Mutating a minibinder against Phytophthora coiled-coil domain-containing protein 43

The target is coiled-coil domain-containing protein 43 from Phytophthora.

Target sequence: MEAWVTDKVSALGLDASVYVDYALGLLQDEDMDVSERVESVIAVFSGAADGLVAQEILDKTLDIAKMTKDVENLLQSEQQQSQQEEELKLAEKKMKDMHLREKQRQEAEEAAEREKEKAANRLKNMTRDLRLKLCDFFLTLQSNAWLISINQSS

Starting binder sequence: MKELIRLLKRVFGLSDEQVDAALDVAEVIVNEGVEQYLKEHPDYDREVVYRIKRKNFYKAMIEEAKKRLN

Folding the sequences together gives this model.
């Protein structure tokens, strides 16, 4: 951008050290839309360009408008990339959270199965008569397929 | 809890270790009931459901043990 502006300022016979910085400041002003930026740049050059043909002024204005639009498109592209990166980070966090929850659920299931096996083994370490009496006691209170299975495996 | 332990010892002649084993079995039954209930009511708080079902099951155990003494 700066090199292009320098070339155009120099082609008009203007002092590049003064007009380049001023034009760039106007073209990069985010508080103004493209039309306002172009009009401001024209206003800056109008006094210095009084001896220029109308076609040269028009061509310069169109070149400045295109350069301003190219800068805006670049900024929008960077913003879209930043949004895409943020979306990817959120998706990755969701995947990690889902894997963590699945691991915790699997660990809870394994823990429940260990407690079931522990309780079954403790019943099997009792005498057969006592095991049958306790299984009958619990089955009287609530039907339970796990207890029925233990009772039948003796 | 002390009443349940005393009743189990009287009804079945359990050692302290055997009472703990019986309570382990009760815990398995309570937890399976909690899981079944939460399948039908997934919006309920697990801890609340567990406390209610445990309390009711222990109360039922006490009543059944009393029946078997008489």
């Amino acid at each position: 951008m700066e090199a292009w502006v320098t070339d155009k300022v120099s082609a008009l016979g203007l002092d590049a050290s003064v007009y380049v910085d001023y034009a760039l400041g106007l073209l990069q002003d985010e508080d103004m839309d493209v039309s306002e930026r172009v009009e401001s740049v024209i206003a800056v050059f109008s006094g210095a360009a009084d001896g220029l043909v109308a076609q040269e002024i028009l061509d310069k204005t169109l070149d400045i408008a295109k350069m301003t639009k190219d800068v805006e498109n670049l900024l929008q592209s960077e913003q879209q990339q930043s949004q895409q990166e943020e979306e990817l980070k959120l998706a990755e966090k969701k995947m990690k959270d889902m894997h963590l929850r699945e691991k915790q659920r699997q660990e809870a299931e394994e823990a429940a199965e260990r407690e079931k096996e522990k309780a079954a083994n403790r019943l099997k370490n009792m005498t057969r008569d006592l095991r049958l009496k306790l299984c009958d006691f619990f089955l009287t209170l609530q039907s339970n397929a796990w207890l029925i299975s233990i009772n039948q495996s003796s | 809890m002390k009443e349940l332990i005393r009743l189990l010892k009287r009804v079945f002649g359990l050692s302290d270790e055997q009472v703990d084993a019986a309570l382990d079995v009760a815990e398995v039954i309570v937890n399976e009931g909690v899981e079944q209930y939460l399948k039908e009511h997934p919006d309920y708080d697990r801890e609340v459901v567990y406390r209610i079902k445990r309390k009711n099951f222990y109360k039922a155990m006490i009543e059944e043990a009393k029946k078997r003494l008489n």

All structures and binding effects described here are computed predictions, and none has been tested by experiment.

1. The binder mutations V25D and R68I bring a large predicted loss, leaving no reliable binding pose. In the parent sequence, V25 on helix 2 sits among target L123, F138, W146 and L147, where a carboxylate would be costly to bury. R68 on helix 3 forms a salt bridge to target D136 and a hydrogen bond to T140, neither of which an isoleucine side chain can make. The parent sequence is kept.

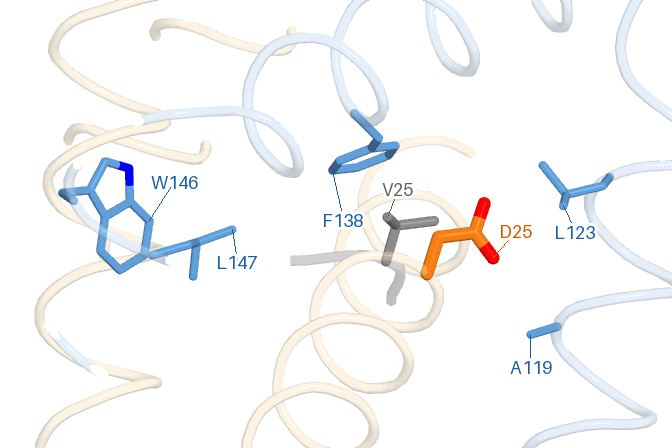
V25D near target L123, F138, W146 and L147, with the old side chain gray, the new one orange and target residues blue. Each close-up shows one of several predicted models, with close polar atoms joined by dashes; only those that persist from model to model count as bonds in the text.

2. With D24N, V28R, M61E and E64H, the design ranks far worse and cannot be placed with confidence. Binder D24 normally pairs with target K118 and R122, and asparagine lacks its charge. Arginine at 28 would put a positive charge beside target K116, while glutamate at 61 would face the nonpolar F137, F138 and L141. Any of these could contribute.

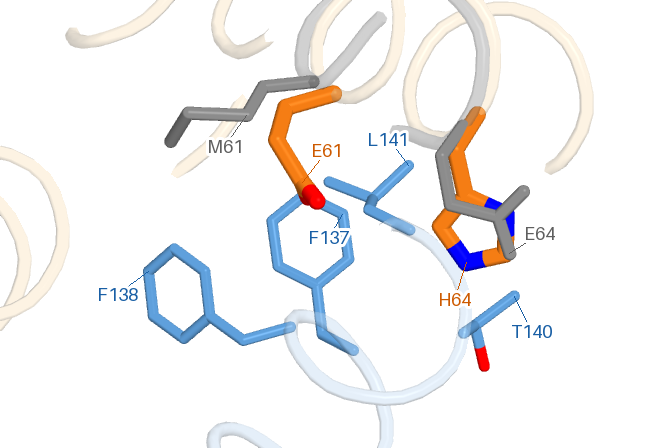
M61E and E64H overlaid on the parent pose, with target F137, F138, T140 and L141.

3. I29N and A60W make the binder much less likely to bind, by the model, and no dependable complex emerges. Binder I29 rests against target F138 and L147, a hydrophobic contact that asparagine probably cannot sustain. Binder A60 only grazes target L141, so its contacts say little about tryptophan there.

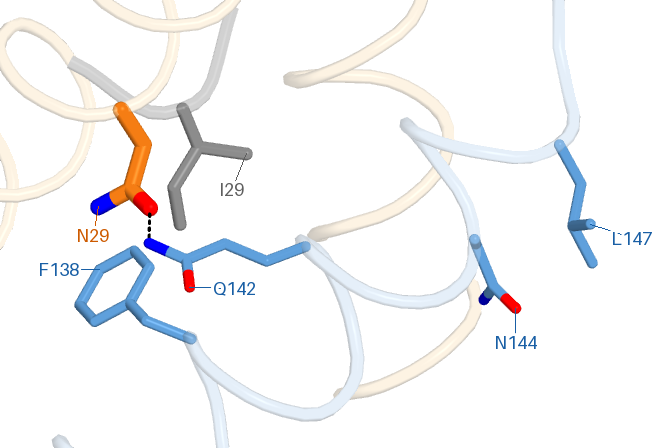
I29N beside target F138, Q142, N144 and L147.

4. The modelled interface deteriorates sharply with D24A, V25M and R68Y, and the pose becomes uncertain. Losing binder D24 and R68 removes the charges that pair with target K118, R122 and D136. Methionine keeps position 25 nonpolar, but is longer and more flexible than valine and may fit differently.

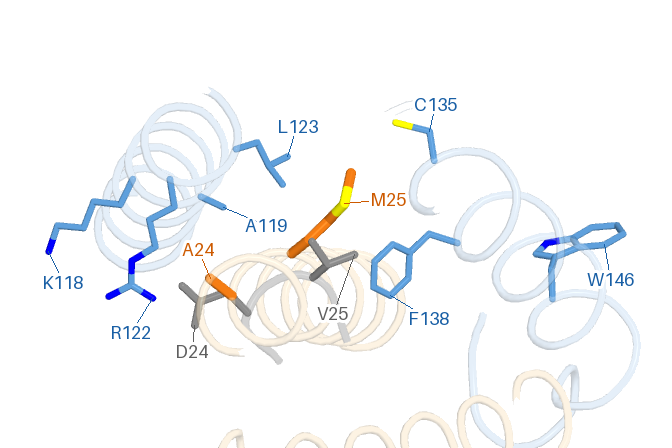
V25M and D24A with target K118, R122, L123, F138 and W146.

5. V28E, F57M and R68Y together rank far worse, with no convincing arrangement of the two proteins. Binder F57 lays its ring against target F138 and L141, and methionine offers a narrower surface. Glutamate brings charge to binder V28's contact with target W146, and tyrosine cannot replace the R68 salt bridge.

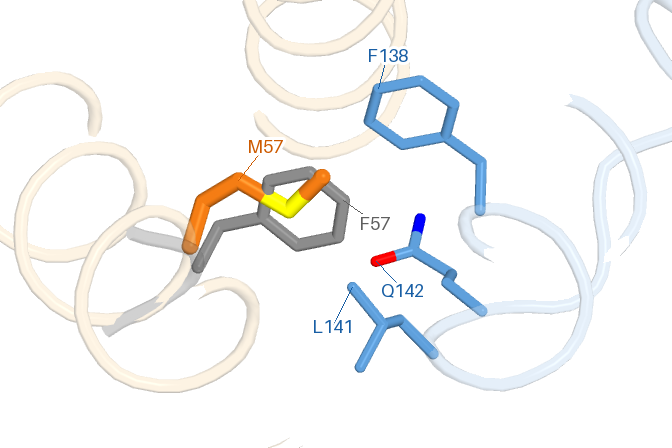
F57M superimposed on the parent pose, near target F138, L141 and Q142.

6. A large predicted loss follows L8D, A22L, D24N and E32L, and the model settles on no pose. Binder L8, on helix 1, contacts target F137, a poor partner for aspartate. Binder E32 makes a salt bridge to target K116 and a hydrogen bond to N144, both unavailable to leucine. With D24 also neutralized, the loss may have several sources.

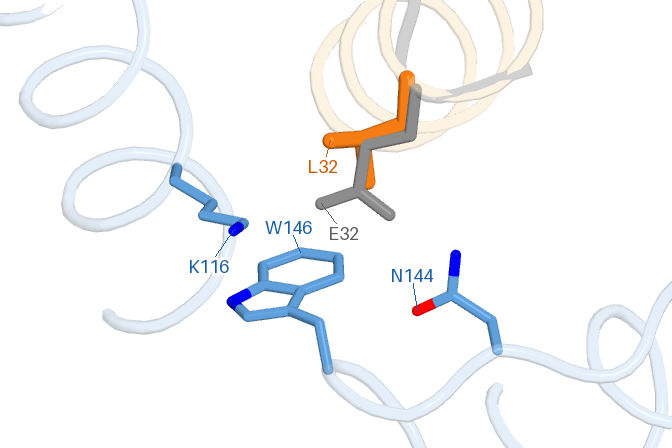
E32L overlaid on the parent pose, with target K116, N144 and W146.

7. L14R, E32Q, F57V and A65V leave the design far less likely to bind, by the model, and its placement unresolved. Arginine puts a charge where the binder's loop residue L14 meets target L130. Glutamine at 32 can still form hydrogen bonds but cannot form the salt bridge, and valine at 57 probably covers less of target F138 and L141.

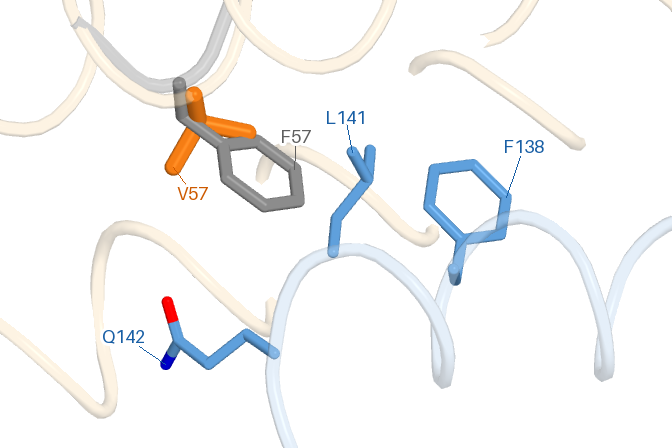
F57V placed on the parent pose, beside target F138, L141 and Q142.

8. Combining Q18E, A26L, E32S and E64A makes the modelled interface deteriorate severely, with no trustworthy pose. Binder A26 already touches target F138, so leucine may crowd it. Serine at 32 gives up charge and reach, while alanine removes most of the side chain that binder E64 lays against target F137 and L141.

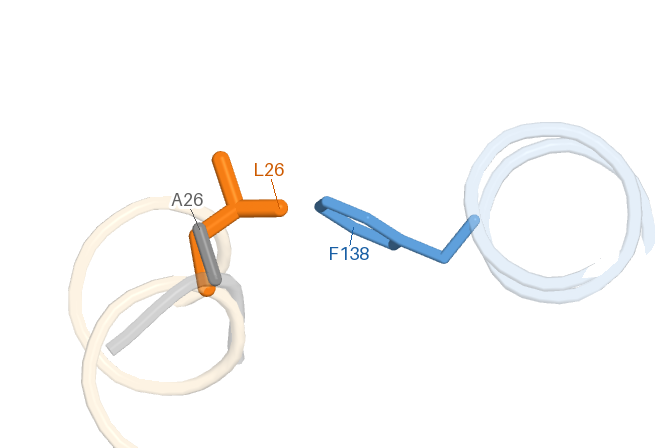
A26L superimposed on the parent pose, next to target F138.

9. The variant carrying A21D, A22V and V28L ranks far worse and has no well-defined pose. Aspartate at 21 might seem suited to the neighboring target R122, so contacts alone do not explain the result. One possibility is crowding, since binder position 22 lies near target F138 and position 28 against K116 and W146, and both grow.

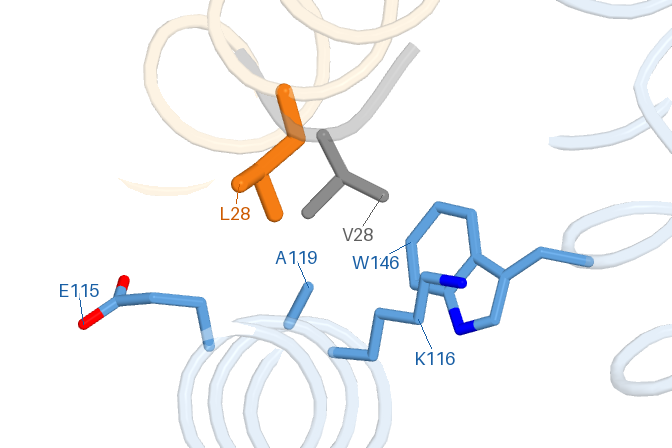
V28L among target E115, K116, A119 and W146.

10. F12W, E32A, A60V and R68M produce a large predicted loss, and the complex is no longer reliably placed. Binder F12, on helix 1, nestles against target K133, L134 and F137, where tryptophan may be too bulky. The changes at 32 and 68 also remove salt bridges, so the ring cannot be singled out.

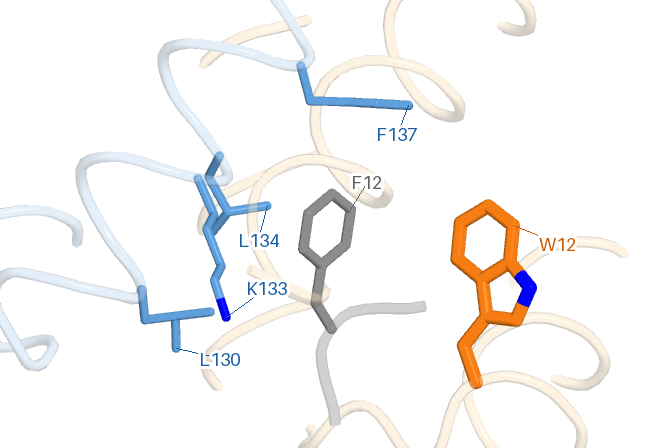
F12W overlaid on the parent pose, with target L130, K133, L134 and F137.

11. With F12M and E32D, the design ranks better. Binder M12 keeps the contacts with target K133, L134 and F137, suggesting that this site needs no aromatic ring. Binder D32, shorter but still acidic, retains the K116 salt bridge and N144 hydrogen bond. Binder Q18 gains target L130 and A22 gains F138, while I29 exchanges L147 for N144. The gain may reflect this subtle repacking, and both mutations enter the parent sequence.

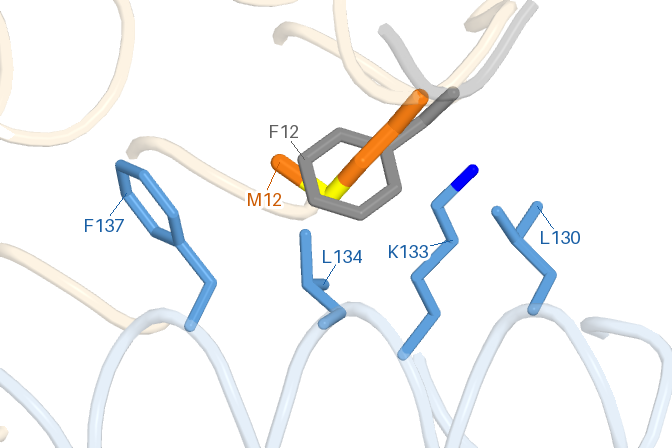
F12M against target L130, K133, L134 and F137.

12. The modelled interface improves with A21V, V28A, N31K and D32E, all on helix 2. Binder V21 adds target M126 to its contact with R122, and the smaller A28 still touches E115, K116 and W146. N31 had no steady partner, whereas K31 reaches target A112 and forms a salt bridge with E115. The restored E32 hydrogen bonds to target N144 and W146 but lacks the K116 salt bridge, which thus seems dispensable. Elsewhere, binder D20 pairs with target R122 as E17 loses its backbone bond there. All four mutations are carried forward, their separate contributions unknown.

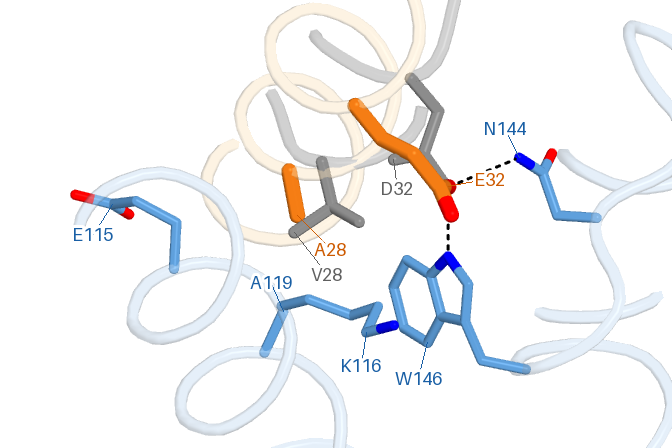
V28A and D32E near target E115, K116, N144 and W146.

13. V25F, E35K and R46I make the design much less likely to bind, by the model. Binder F25 adds target A119 and L134 to its contacts, and I46 reaches Q104 and E107. However, binder K35 trades a like-charge approach to target E109 for one to K116, and the D20–R122, Q18–M126 and A22–F138 binder–target contacts disappear. The larger ring may displace helix 2, offsetting its own extra packing. The parent sequence remains that of round 12.

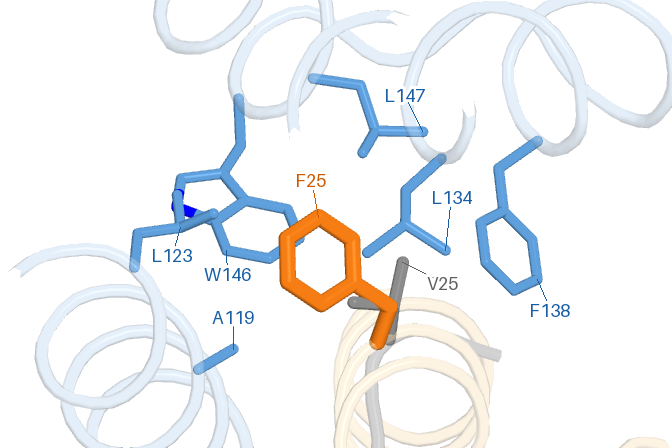
V25F among target A119, L123, L134, F138, W146 and L147.

14. I29L, E64W and A65W rank far worse, yielding no credible pose. Leucine changes the branching of the binder side chain that meets target F138, N144 and L147. The two adjacent tryptophans on helix 3 may be more than the surface around target F137 and L141 can accommodate.

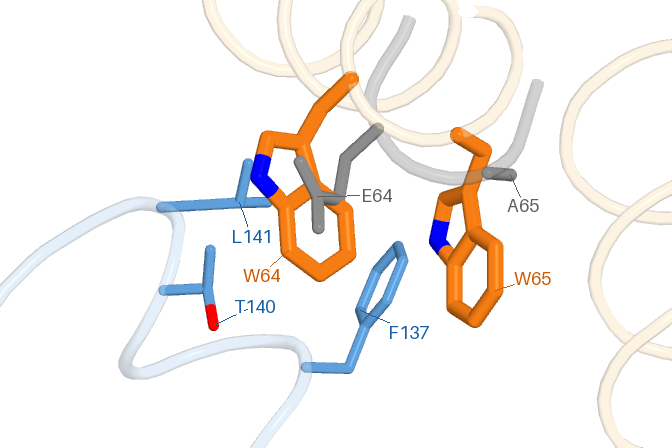
E64W and A65W placed on the parent pose, with target F137, T140 and L141.

15. For E64W with R68W, the predicted loss is large and the binding geometry uncertain. Both binder positions already contact target F137, which might appear to invite aromatic side chains. Yet the swap forfeits R68's salt bridge to target D136 and adds considerable bulk, either of which could outweigh new packing.

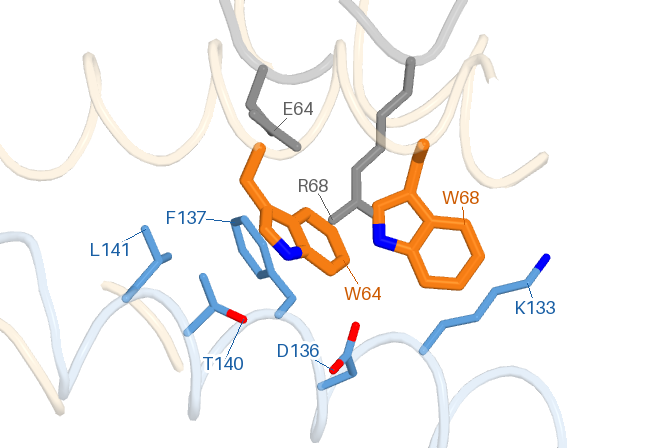
E64W and R68W near target D136, F137, T140 and L141.

16. Under E32K and R68F, the modelled interface deteriorates greatly and no pose is dependable. Lysine at 32 cannot accept hydrogen bonds from target N144 and W146 as glutamate can, and it brings positive charge near K116. Phenylalanine at 68 might pack against target F137 but offers D136 and T140 no polar partner.

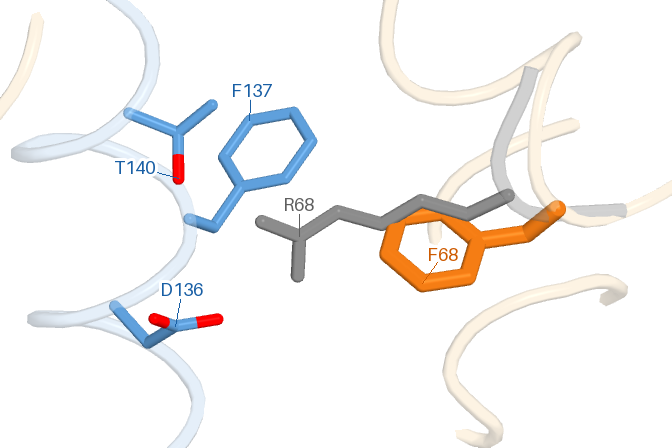
R68F overlaid on the parent pose, with target D136, F137 and T140.

17. L14F, A28S and R46V give a design that ranks far worse, without a clear pose. Phenylalanine enlarges the binder's loop residue beside target L130, serine adds a hydroxyl near W146, and valine shortens the side chain facing A108. The parent's contacts do not reveal which matters most.

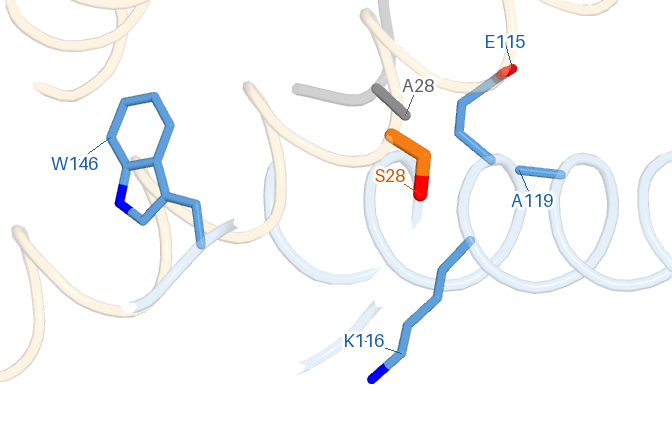
A28S beside target E115, K116, A119 and W146.

18. A26D, E35M, F57M and M61Y lead to a large predicted loss and an unresolved complex. Binder positions 26, 57 and 61 all converge on target F138. Introducing a charge, removing one ring and adding another there probably disrupts the packing, even though E35M removes a negative charge near target E109.

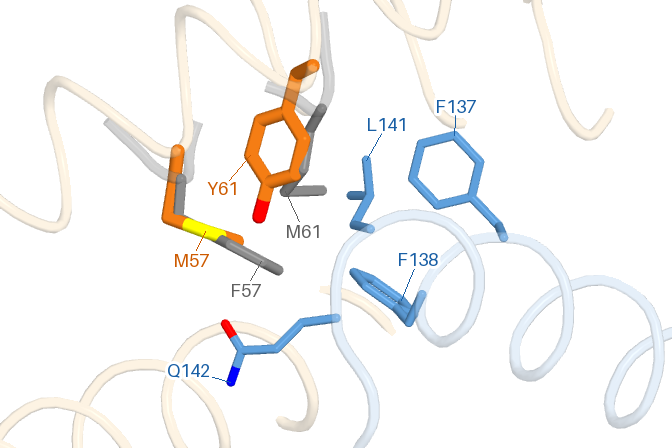
M61Y and F57M superimposed on the parent pose, with target F137, F138, L141 and Q142.

19. Y44E, R46M and A60K make the design more likely to bind, by the model. Binder Y44, in a loop, had no lasting contact, whereas E44 makes a backbone hydrogen bond to target Q104. Binder M46 keeps target A108 and adds both packing and a backbone bond to Q104. K60, like the alanine before it, only brushes target L141. The gain may come from better seating of this end of the binder, although I46 also reached Q104 in round 13, so that contact alone is no guarantee. All three mutations are retained.

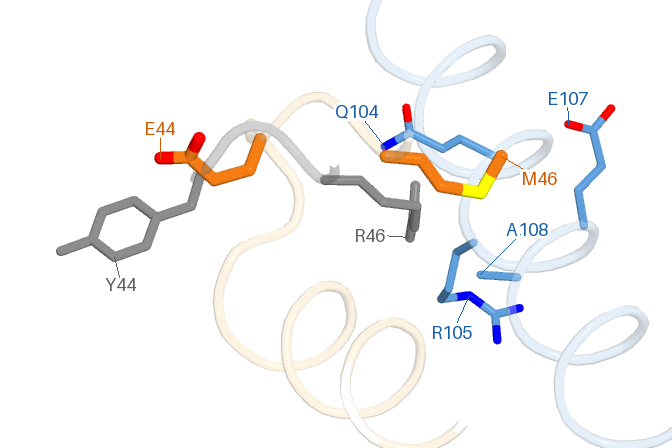
R46M and Y44E with target Q104, R105, E107 and A108.

The round 19 design is the best overall. It ranks far better than the start and has a confidently predicted interface. It carries F12M, A21V, V28A, N31K, Y44E, R46M and A60K, with position 32 back at glutamate.

Final binder sequence: MKELIRLLKRVMGLSDEQVDVALDVAEAIVKEGVEQYLKEHPDEDMEVVYRIKRKNFYKKMIEEAKKRLN

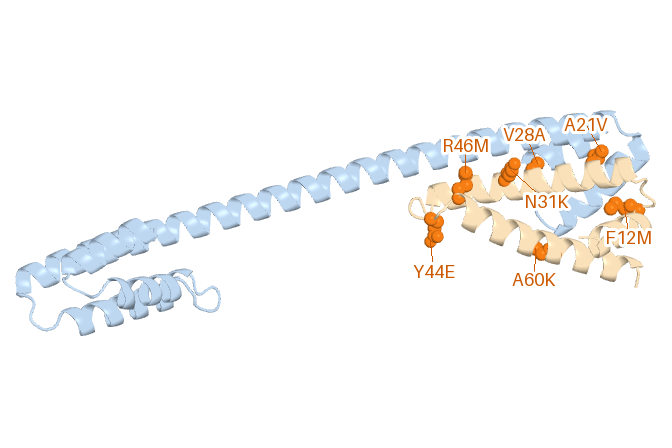
The final complex, with the target pale blue, the binder pale orange and side chains that differ from the start as orange spheres.

The predictions favor a closely fitted nonpolar center, though every round changes several residues and preferences at single positions remain inferences. Binder L8, M12, A22, V25, A26, I29, F57 and M61 cover target L123, L134, F137, F138, L141 and L147, with E64 also lying against F137 and L141. Small side chains appear to suit binder positions 22, 26 and 28, and valine suits 21 and 25.

Around this center, the model favors matched polar groups: binder acids at 20 and 24 for the target's R122 and K118, lysine at 31 for E115, an acid at 32 for N144, and arginine at 68 for D136 and T140. Binder E44 and M46 extend the interface to target Q104 and A108. The changes to avoid, by these predictions, are charge or extra bulk in the nonpolar center, tryptophan at 64, and removal of the charges at 24, 32 or 68.